# A minibinder for a probable chorismate pyruvate-lyase

The target was a probable chorismate pyruvate-lyase from Halomonadaceae.

Target sequence: MSAAWWQWVASTDSLTARLIAASERPFRVRLVHQGIERPRRDEALALGLAHTDVAWIREVMLMSGERPWVAARSVAPLDRIGCRRLRTLGERSLGSWLFAQHDLERDPIEVARVSPPGEGLWLRRSRFRHGGIQLLVQECFQREMAEDLGLSPT

Starting binder sequence: MKVIKREKFNLELSNGDVKTAIVSVEKYKTEDGNVYYNVVVNVDGVERGVILTEEEFKKILKRYGFTLEELLEYFFERHKGIVQYLLEKVENR

Computed backbone of the complex, before any changes:
Amino acid sequence: MSAAWWQWVASTDSLTARLIAASERPFRVRLVHQGIERPRRDEALALGLAHTDVAWIREVMLMSGERPWVAARSVAPLDRIGCRRLRTLGERSLGSWLFAQHDLERDPIEVARVSPPGEGLWLRRSRFRHGGIQLLVQECFQREMAEDLGLSPT
Amino acid sequence: MKVIKREKFNLELSNGDVKTAIVSVEKYKTEDGNVYYNVVVNVDGVERGVILTEEEFKKILKRYGFTLEELLEYFFERHKGIVQYLLEKVENR
């Protein structure tokens, strides 16, 4: 992983704030999908869910103008409090809500590169925990971001 | 980035094929002088890693009494199932 990619992948700061600062175009969040669905097998394993369990799924594309920069996917086990909170966030930064929690715990960042036919250049995943609520947050950095910021594809 | 340890392991796929897994400790130093480690498995370009602060890395080695070789074996054994799943998903027809 290059030093330039490291600055993006390993950062524990607000990704949204960093993307806004790096984007010469208007920053936008595009809702791709949200709802109650069966998570992928790897996601269920990470959250301690059975393969038949459903979770709240939220997918957005973080945009620099019309260019997709980050595909973000959030997976939350269903509970009355956790699901309601995620629904009320809308298209606002999930990180802002999480980092406002006093006792927020974050597991070490997992990174992956699936090449080819990966969905992007780099994938990162973090599990957040707060007061019995779990949230898996996954970000897939897109080729357009690498092109726009002069990041190495390798 | 600097690879400070690397070992090879065998990963058996569900079809009976055996792939070489390269497991490494990669050291990163940021411009502000902070040190991080990535413990990573690579199989045919599929990578799975965990990023650790310098303190977390040292704490793991000290708490469990690991050599670097033992850390890599532990990491491989813990993550080989996920890596196998990801690799077979990429190769699935």

All structures and changes in binding described here were predicted by computation, not measured.

## The second helix and the fourth strand

The first variant changed tyrosine 85 to leucine in the binder's second helix, where the ring had rested against the target's Arg41. The predicted interaction lost strength against the starting design, which remained the parent, the best design so far and the base for the next change. The variant could not be placed reliably on the target, so its contacts offered no explanation.

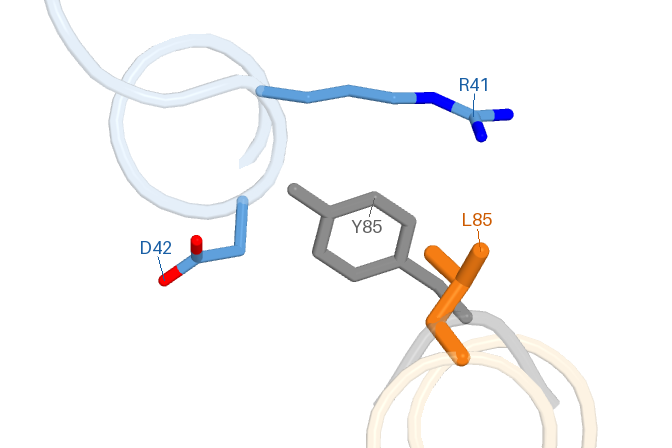
Tyrosine 85 to leucine, with the old side chain in gray, the new one in orange, and the target's Arg41 and Asp42 in blue. Only one of the repeated predictions is pictured each time, with dashes for its possible hydrogen bonds; the text follows the consensus of the predictions, so the two can differ.

The next variant combined tyrosine 85 to leucine with valine 39 to isoleucine and arginine 48 to phenylalanine. Val39, in the third strand, had no stable target contact. Arg48, in the fourth, formed a salt bridge with the target's Glu110 but lay near its similarly charged Arg125. With these changes, the binder's modelled hold tightened greatly, and the variant became the parent.

Phe48 packed against the target's Glu110, and Leu85 against its Arg41, Asp42 and Leu45, while Ile39 stayed out of contact. The binder's Leu86 and Val90 now reached the target's Val114, and Glu88 paired with its Arg41. Relieving charge repulsion may have helped strand and helix settle together, although no single change could be credited.

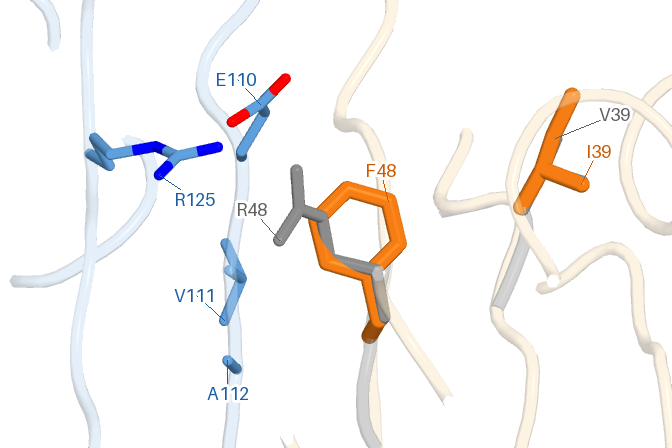
Arginine 48 to phenylalanine and valine 39 to isoleucine, with the target's Glu110, Val111, Ala112 and Arg125.

Phenylalanine 48 to serine and glutamate 88 to tryptophan replaced the ring on the target's Glu110 and the charged partner of its Arg41. Afterward, the binder was predicted to bind far more loosely, and the parent was kept. No dependable arrangement of the complex emerged. Lost packing, lost charge pairing or the bulk of tryptophan could each have contributed.

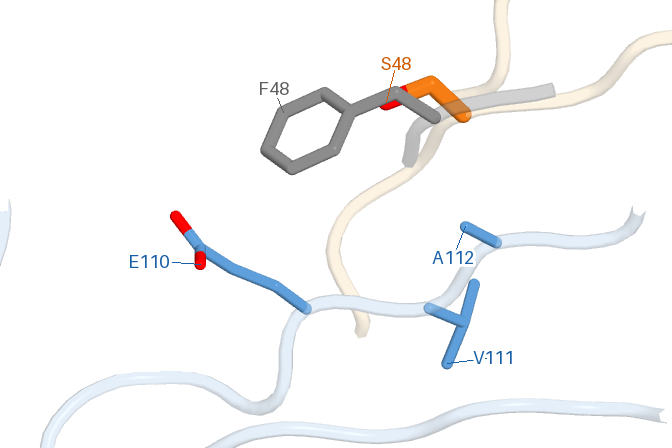
Phenylalanine 48 to serine, with the target's Glu110, Val111 and Ala112.

Phenylalanine 48 to histidine, again opposite the target's Glu110, came with aspartate 44 to glycine at a loop position without lasting target contact. The computed interaction was much weaker than the parent's, and both changes were dropped. His48 still lay against Glu110 and Gly44 made no contact, but the binder's Glu88 lost its salt bridge. A smaller, more polar ring may have packed less well, or glycine may have loosened the loop.

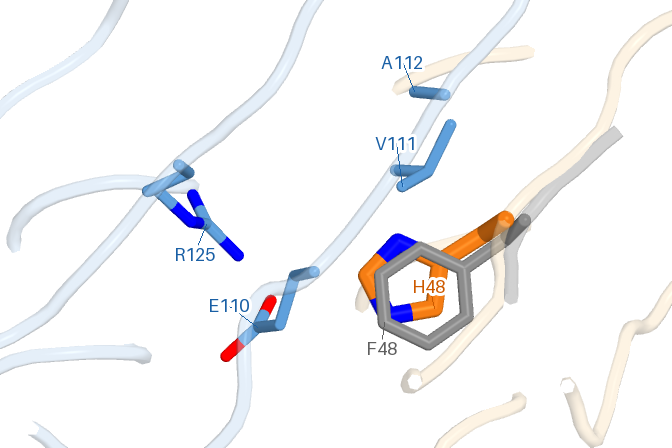
Phenylalanine 48 to histidine, with the target's Glu110, Val111, Ala112 and Arg125.

Valine 46 to isoleucine altered a fourth-strand residue lying against the target's Val114, while glutamate 56 to aspartate shortened a first-helix residue that grazed its Pro108. With this pair, the predicted hold loosened, and the parent stayed. Ile46 still met Val114, but the binder's Leu86 no longer did. Asp56 had no steady partner, and Tyr28 gained contact with the target's Met1. The larger Ile46 may have crowded the helix away from Val114, though its effect was not isolated.

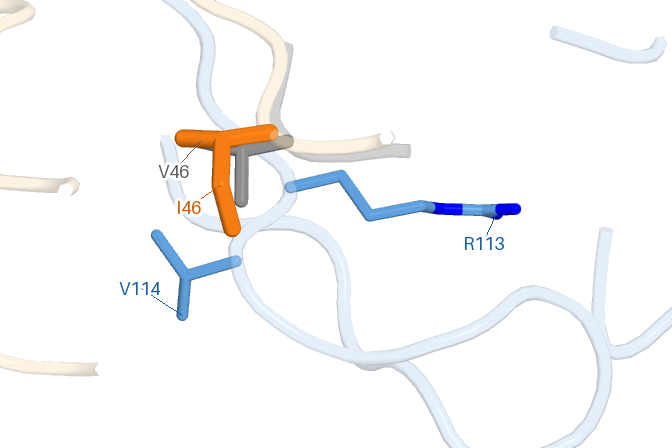
Valine 46 to isoleucine, with the target's Arg113 and Val114.

Leucine 86 to isoleucine reshaped a helix side chain that touched the target's Val114. After this change, the binder was expected to bind more loosely, so leucine remained. Ile86 kept its contact, but the binder's Leu85 lost the target's Asp42, Glu88 lost Arg41, and Val90 lost Val114. Isoleucine branches closer to the backbone, which may have disturbed how the whole helix face sat.

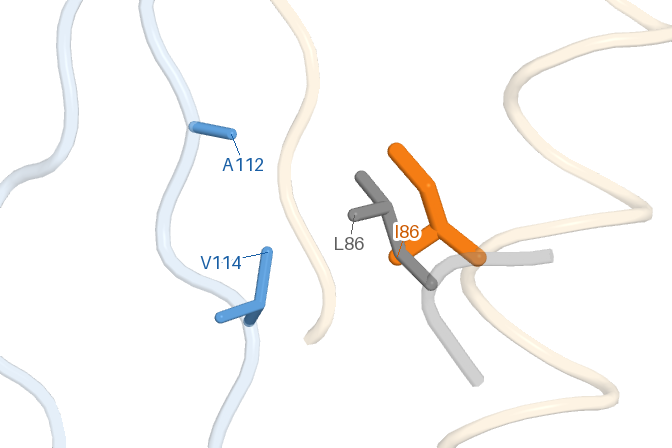
Leucine 86 to isoleucine, with the target's Ala112 and Val114.

## The loop before the fourth strand and the surrounding surface

Glycine 45 to aspartate added a side chain where the binder's loop only brushed the target's Arg113, Ser115 and Pro117. The modelled interaction gained strength, and this variant became the parent. Asp45 packed against the target's Ser115, and their backbones shared a hydrogen bond. The binder's Glu47 reached the target's Trp122 and Arg93 bonded to the backbone of its Pro116, while Leu86 left Val114. Aspartate is less flexible than glycine and may have favored a loop shape that extended the backbone pairing.

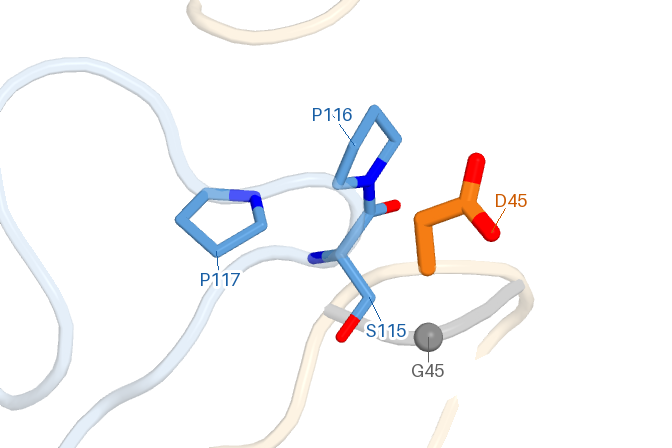
Glycine 45 to aspartate, with the target's Ser115, Pro116 and Pro117.

Arginine 78 to lysine, glutamine 84 to arginine and leucine 87 to valine changed second-helix positions with no regular target partners. The predicted hold was essentially unchanged, and none was carried forward. The new residues also stayed clear of the target. The binder's Glu88 lost its salt bridge to the target's Arg41, suggesting that this pair contributed little.

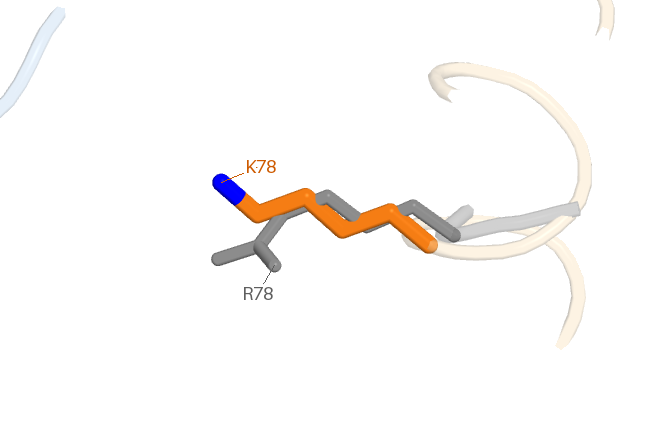
Arginine 78 to lysine, with no target residue close enough to be drawn.

Lysine 2 to arginine exchanged one positive residue for another in the first strand, away from the target. Afterward, the binder was predicted to bind about as before, and the parent was retained. Arg2 made no contact either. A salt bridge appeared between the binder's Lys89 and the target's Asp42 without evident benefit, perhaps because water competes well for charged groups.

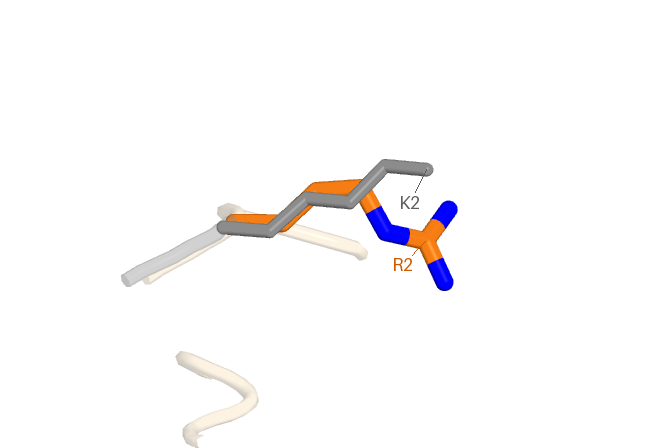
Lysine 2 to arginine, with no target residue near enough to show.

## The strand position opposite the target's Glu110

Phenylalanine 48 to isoleucine, made alone, replaced the ring lying on the target's Glu110. The computed interaction lost much of its strength, and the change was discarded. No trustworthy binding geometry was found, leaving the new contacts unknown. Since isoleucine is also hydrophobic, the position seemed to need a particular shape as well as a nonpolar side chain.

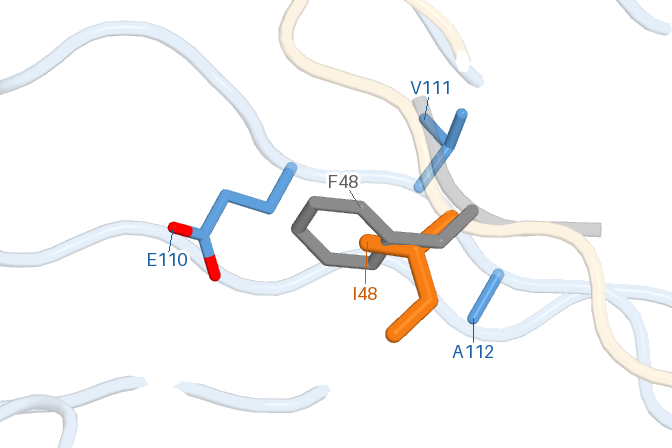
Phenylalanine 48 to isoleucine, with the target's Glu110, Val111 and Ala112.

Phenylalanine 48 to asparagine put a small amide in place of the same ring. With it, the modelled hold loosened sharply, and Phe48 stayed. Asn48 packed against the target's Glu110 and hydrogen-bonded to both that residue and the backbone of Val111. However, the binder's Asp45 and Arg93 lost their bonds to the target's Ser115 and Pro116. New local hydrogen bonds apparently could not substitute for a broad nonpolar surface.

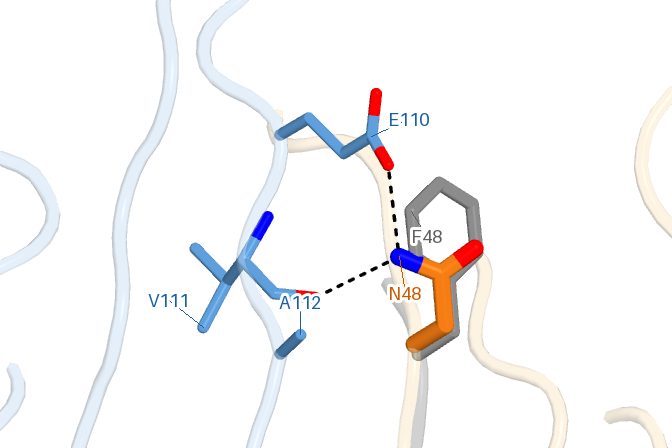
Phenylalanine 48 to asparagine, with the target's Glu110, Val111 and Ala112.

## The patches around the target's Trp6 and Asp42

Threonine 30 to serine, in the second strand, came with leucine 86 to phenylalanine. Thr30 had only skimmed the target's Trp6, and Leu86 its Ala112. After these changes, the binder was predicted to bind more tightly, and it became the parent.

Ser30 hydrogen-bonded to Trp6, and Phe86 spread across the target's Asp42, Ala112 and Val114. The binder's Glu31 gained packing on the target's Gln7, while Arg93 lost its bond to Pro116. The larger ring may have filled space between the target's helix and strand, but serine's new bond could also have accounted for the gain.

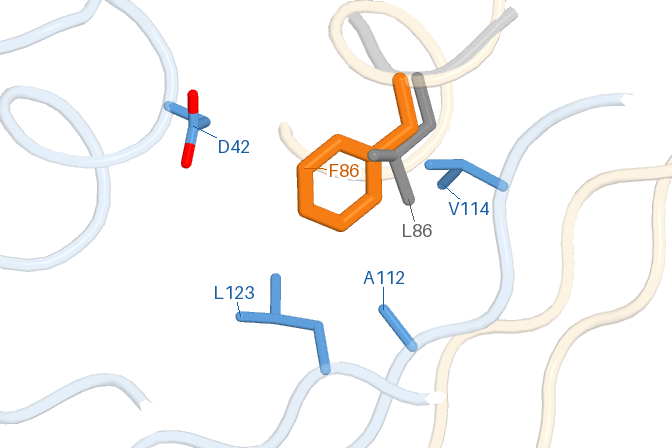
Leucine 86 to phenylalanine, with the target's Asp42, Ala112, Val114 and Leu123.

Glutamate 88 to phenylalanine and lysine 89 to tyrosine replaced residues that, in this parent, formed salt bridges with the target's Arg41 and Asp42, respectively. The predicted interaction kept roughly the parent's strength, and neither change was adopted. Phe88 found no stable partner, and Leu85 lost the target's Leu45. Tyr89 packed against and hydrogen-bonded to Asp42, and also bonded to the backbones of Arg41 and Asp42, which may have offset the losses.

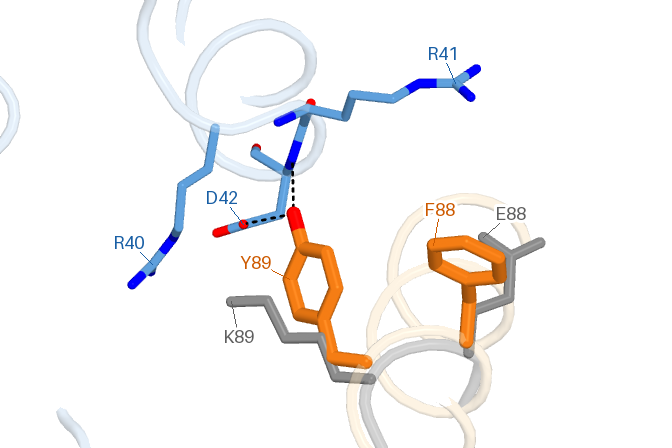
Lysine 89 to tyrosine and glutamate 88 to phenylalanine, with the target's Arg40, Arg41 and Asp42.

Tyrosine 28 to glycine and phenylalanine 86 to methionine changed a second-strand ring lying on the target's Trp6 and the helix ring spanning its Asp42, Ala112 and Val114. With both, the computed hold loosened greatly, and the parent stood. Gly28 made no contact, and Met86 only grazed Ala112 and Val114. The binder's Ser30, Ile51 and Glu88 also lost their hydrogen bond to the target's Trp6, packing on Ile109 and salt bridge to Arg41, respectively. Thinning both patches at once may have unsettled the interface.

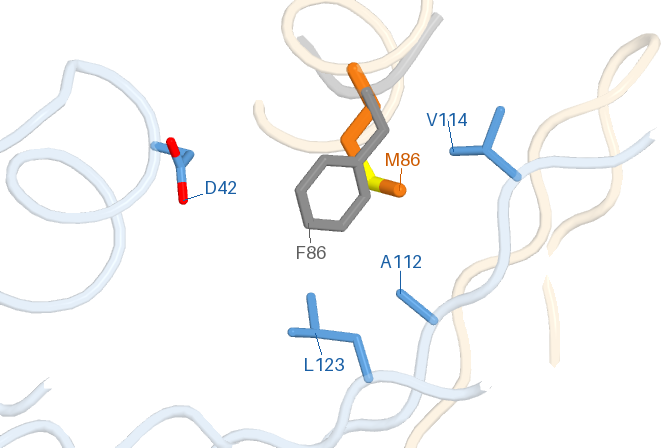
Phenylalanine 86 to methionine, with the target's Asp42, Ala112, Val114 and Leu123.

Glutamate 31 to histidine changed a loop residue that lay against the target's Gln7 and hydrogen-bonded to it. Afterward, the binder was expected to bind much as before, so Glu31 remained. His31 preserved both interactions, and the binder's Asp45 gained contact with the target's Pro117. Glutamine is neutral, so hydrogen bonding probably mattered more here than charge.

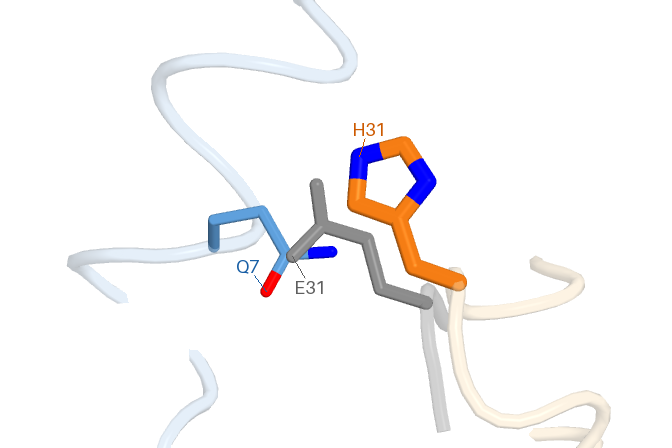
Glutamate 31 to histidine, with the target's Gln7.

Tyrosine 28 to glycine was then made alone, at the ring beside the target's Trp6. The modelled interaction lost strength, and tyrosine was kept. Gly28 did not reach the target, and the binder's Ser30 again lost its bond to Trp6. The ring probably helped position Trp6, though glycine may also have destabilized the strand. The predicted loss was milder than when Met86 accompanied it, suggesting that methionine had added to the damage.

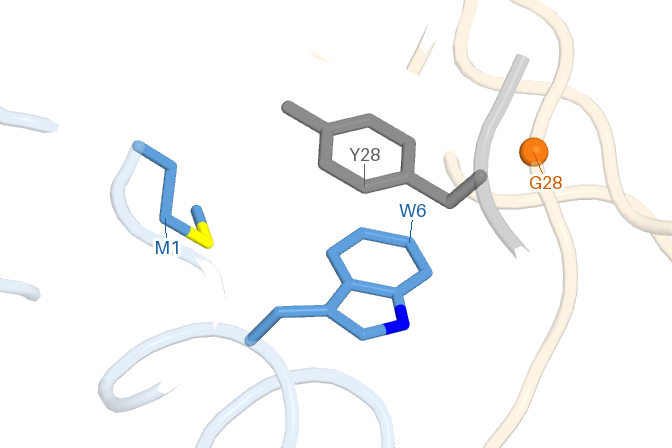
Tyrosine 28 to glycine, with the target's Met1 and Trp6.

## The helix face and the neighboring strand

Phenylalanine 86 to methionine returned with valine 35 to isoleucine and glycine 81 to isoleucine. Phe86 had covered the target's Asp42, Ala112 and Val114, Gly81 had brushed its Leu45, and Val35 had no target partner. With these changes, the predicted hold was about the same, and the parent was retained.

Met86 packed against Ala112, Ile81 still only brushed Leu45, and Ile35 stayed out of contact. The binder's Ile82 and Leu85 left Leu45, and Glu88 lost its salt bridge. Methionine thus seemed tolerable in this setting, although the contacts did not show what made up for the losses.

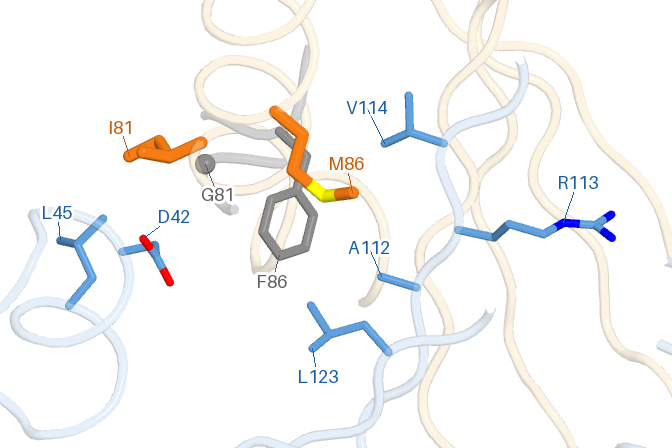
Phenylalanine 86 to methionine and glycine 81 to isoleucine, with target residues including Asp42, Leu45, Ala112 and Val114.

Phenylalanine 48 to methionine, glutamate 56 to asparagine and lysine 89 to serine altered, in turn, the packing on the target's Glu110, a glancing contact with its Pro108 and the salt bridge with its Asp42. Afterward, the binder was predicted to bind far more loosely, and the variant was set aside. Its placement was too uncertain to assign contacts. The result matched the other replacements of Phe48, but the accompanying changes could have shared the blame.

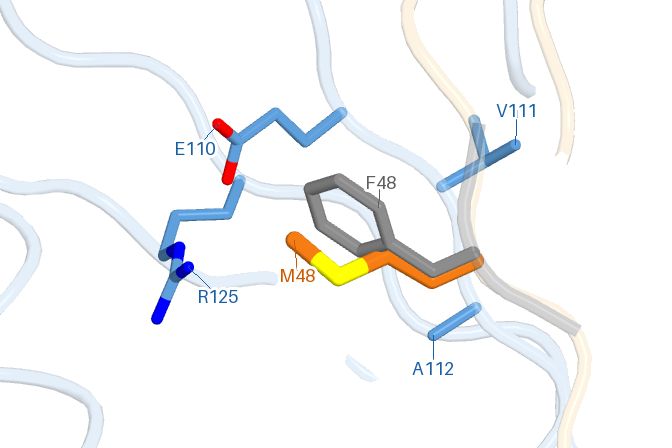
Phenylalanine 48 to methionine, with the target's Glu110, Val111, Ala112 and Arg125.

## The whole interface

The best design carried valine 39 to isoleucine, arginine 48 to phenylalanine, tyrosine 85 to leucine, glycine 45 to aspartate, threonine 30 to serine and leucine 86 to phenylalanine. Its interface was modelled with confidence, and its predicted binding was far stronger than the starting design's.

Final binder sequence: MKVIKREKFNLELSNGDVKTAIVSVEKYKSEDGNVYYNIVVNVDDVEFGVILTEEEFKKILKRYGFTLEELLEYFFERHKGIVQLFLEKVENR

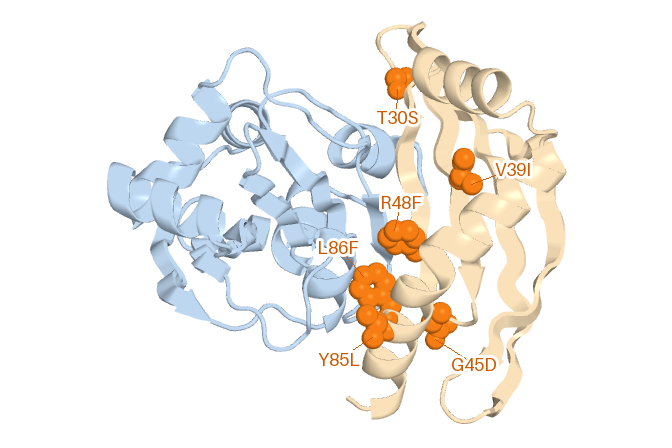
The whole final complex, with the target in pale blue, the binder in pale orange and side chains that differ from the start as orange spheres.

The predictions favored a binder strand whose Glu47, Gly49 and Ile51 paired backbone to backbone with the target's Arg113, Val111 and Ile109. Nonpolar side chains supported it, with Val50 and Leu52 on the target's Pro108 and Ile51 reaching its Trp6 and Ala10. The clearest preference was for a large, flat, nonpolar ring at binder position 48, against the target's Glu110. In the preceding loop, aspartate was favored over glycine at 45.

Around the target's Trp6, the favored design offered the rings of Tyr28 and Tyr36 and a hydrogen bond from Ser30, with a polar residue at 31 for the neighboring Gln7. Its helix laid the hydrophobic Ile82, Leu85, Phe86 and Val90 across the target's Arg41, Asp42, Leu45, Ala112 and Val114. Preferences there depended on context, since Leu85 was unfavorable alone and Met86 was tolerated in one combination, while the salt bridges from 88 and 89 were replaceable. The predictions argued against giving up the rings at 48 or 28, against isoleucine at 86, and against assuming that an added hydrogen bond or salt bridge meant a tighter hold.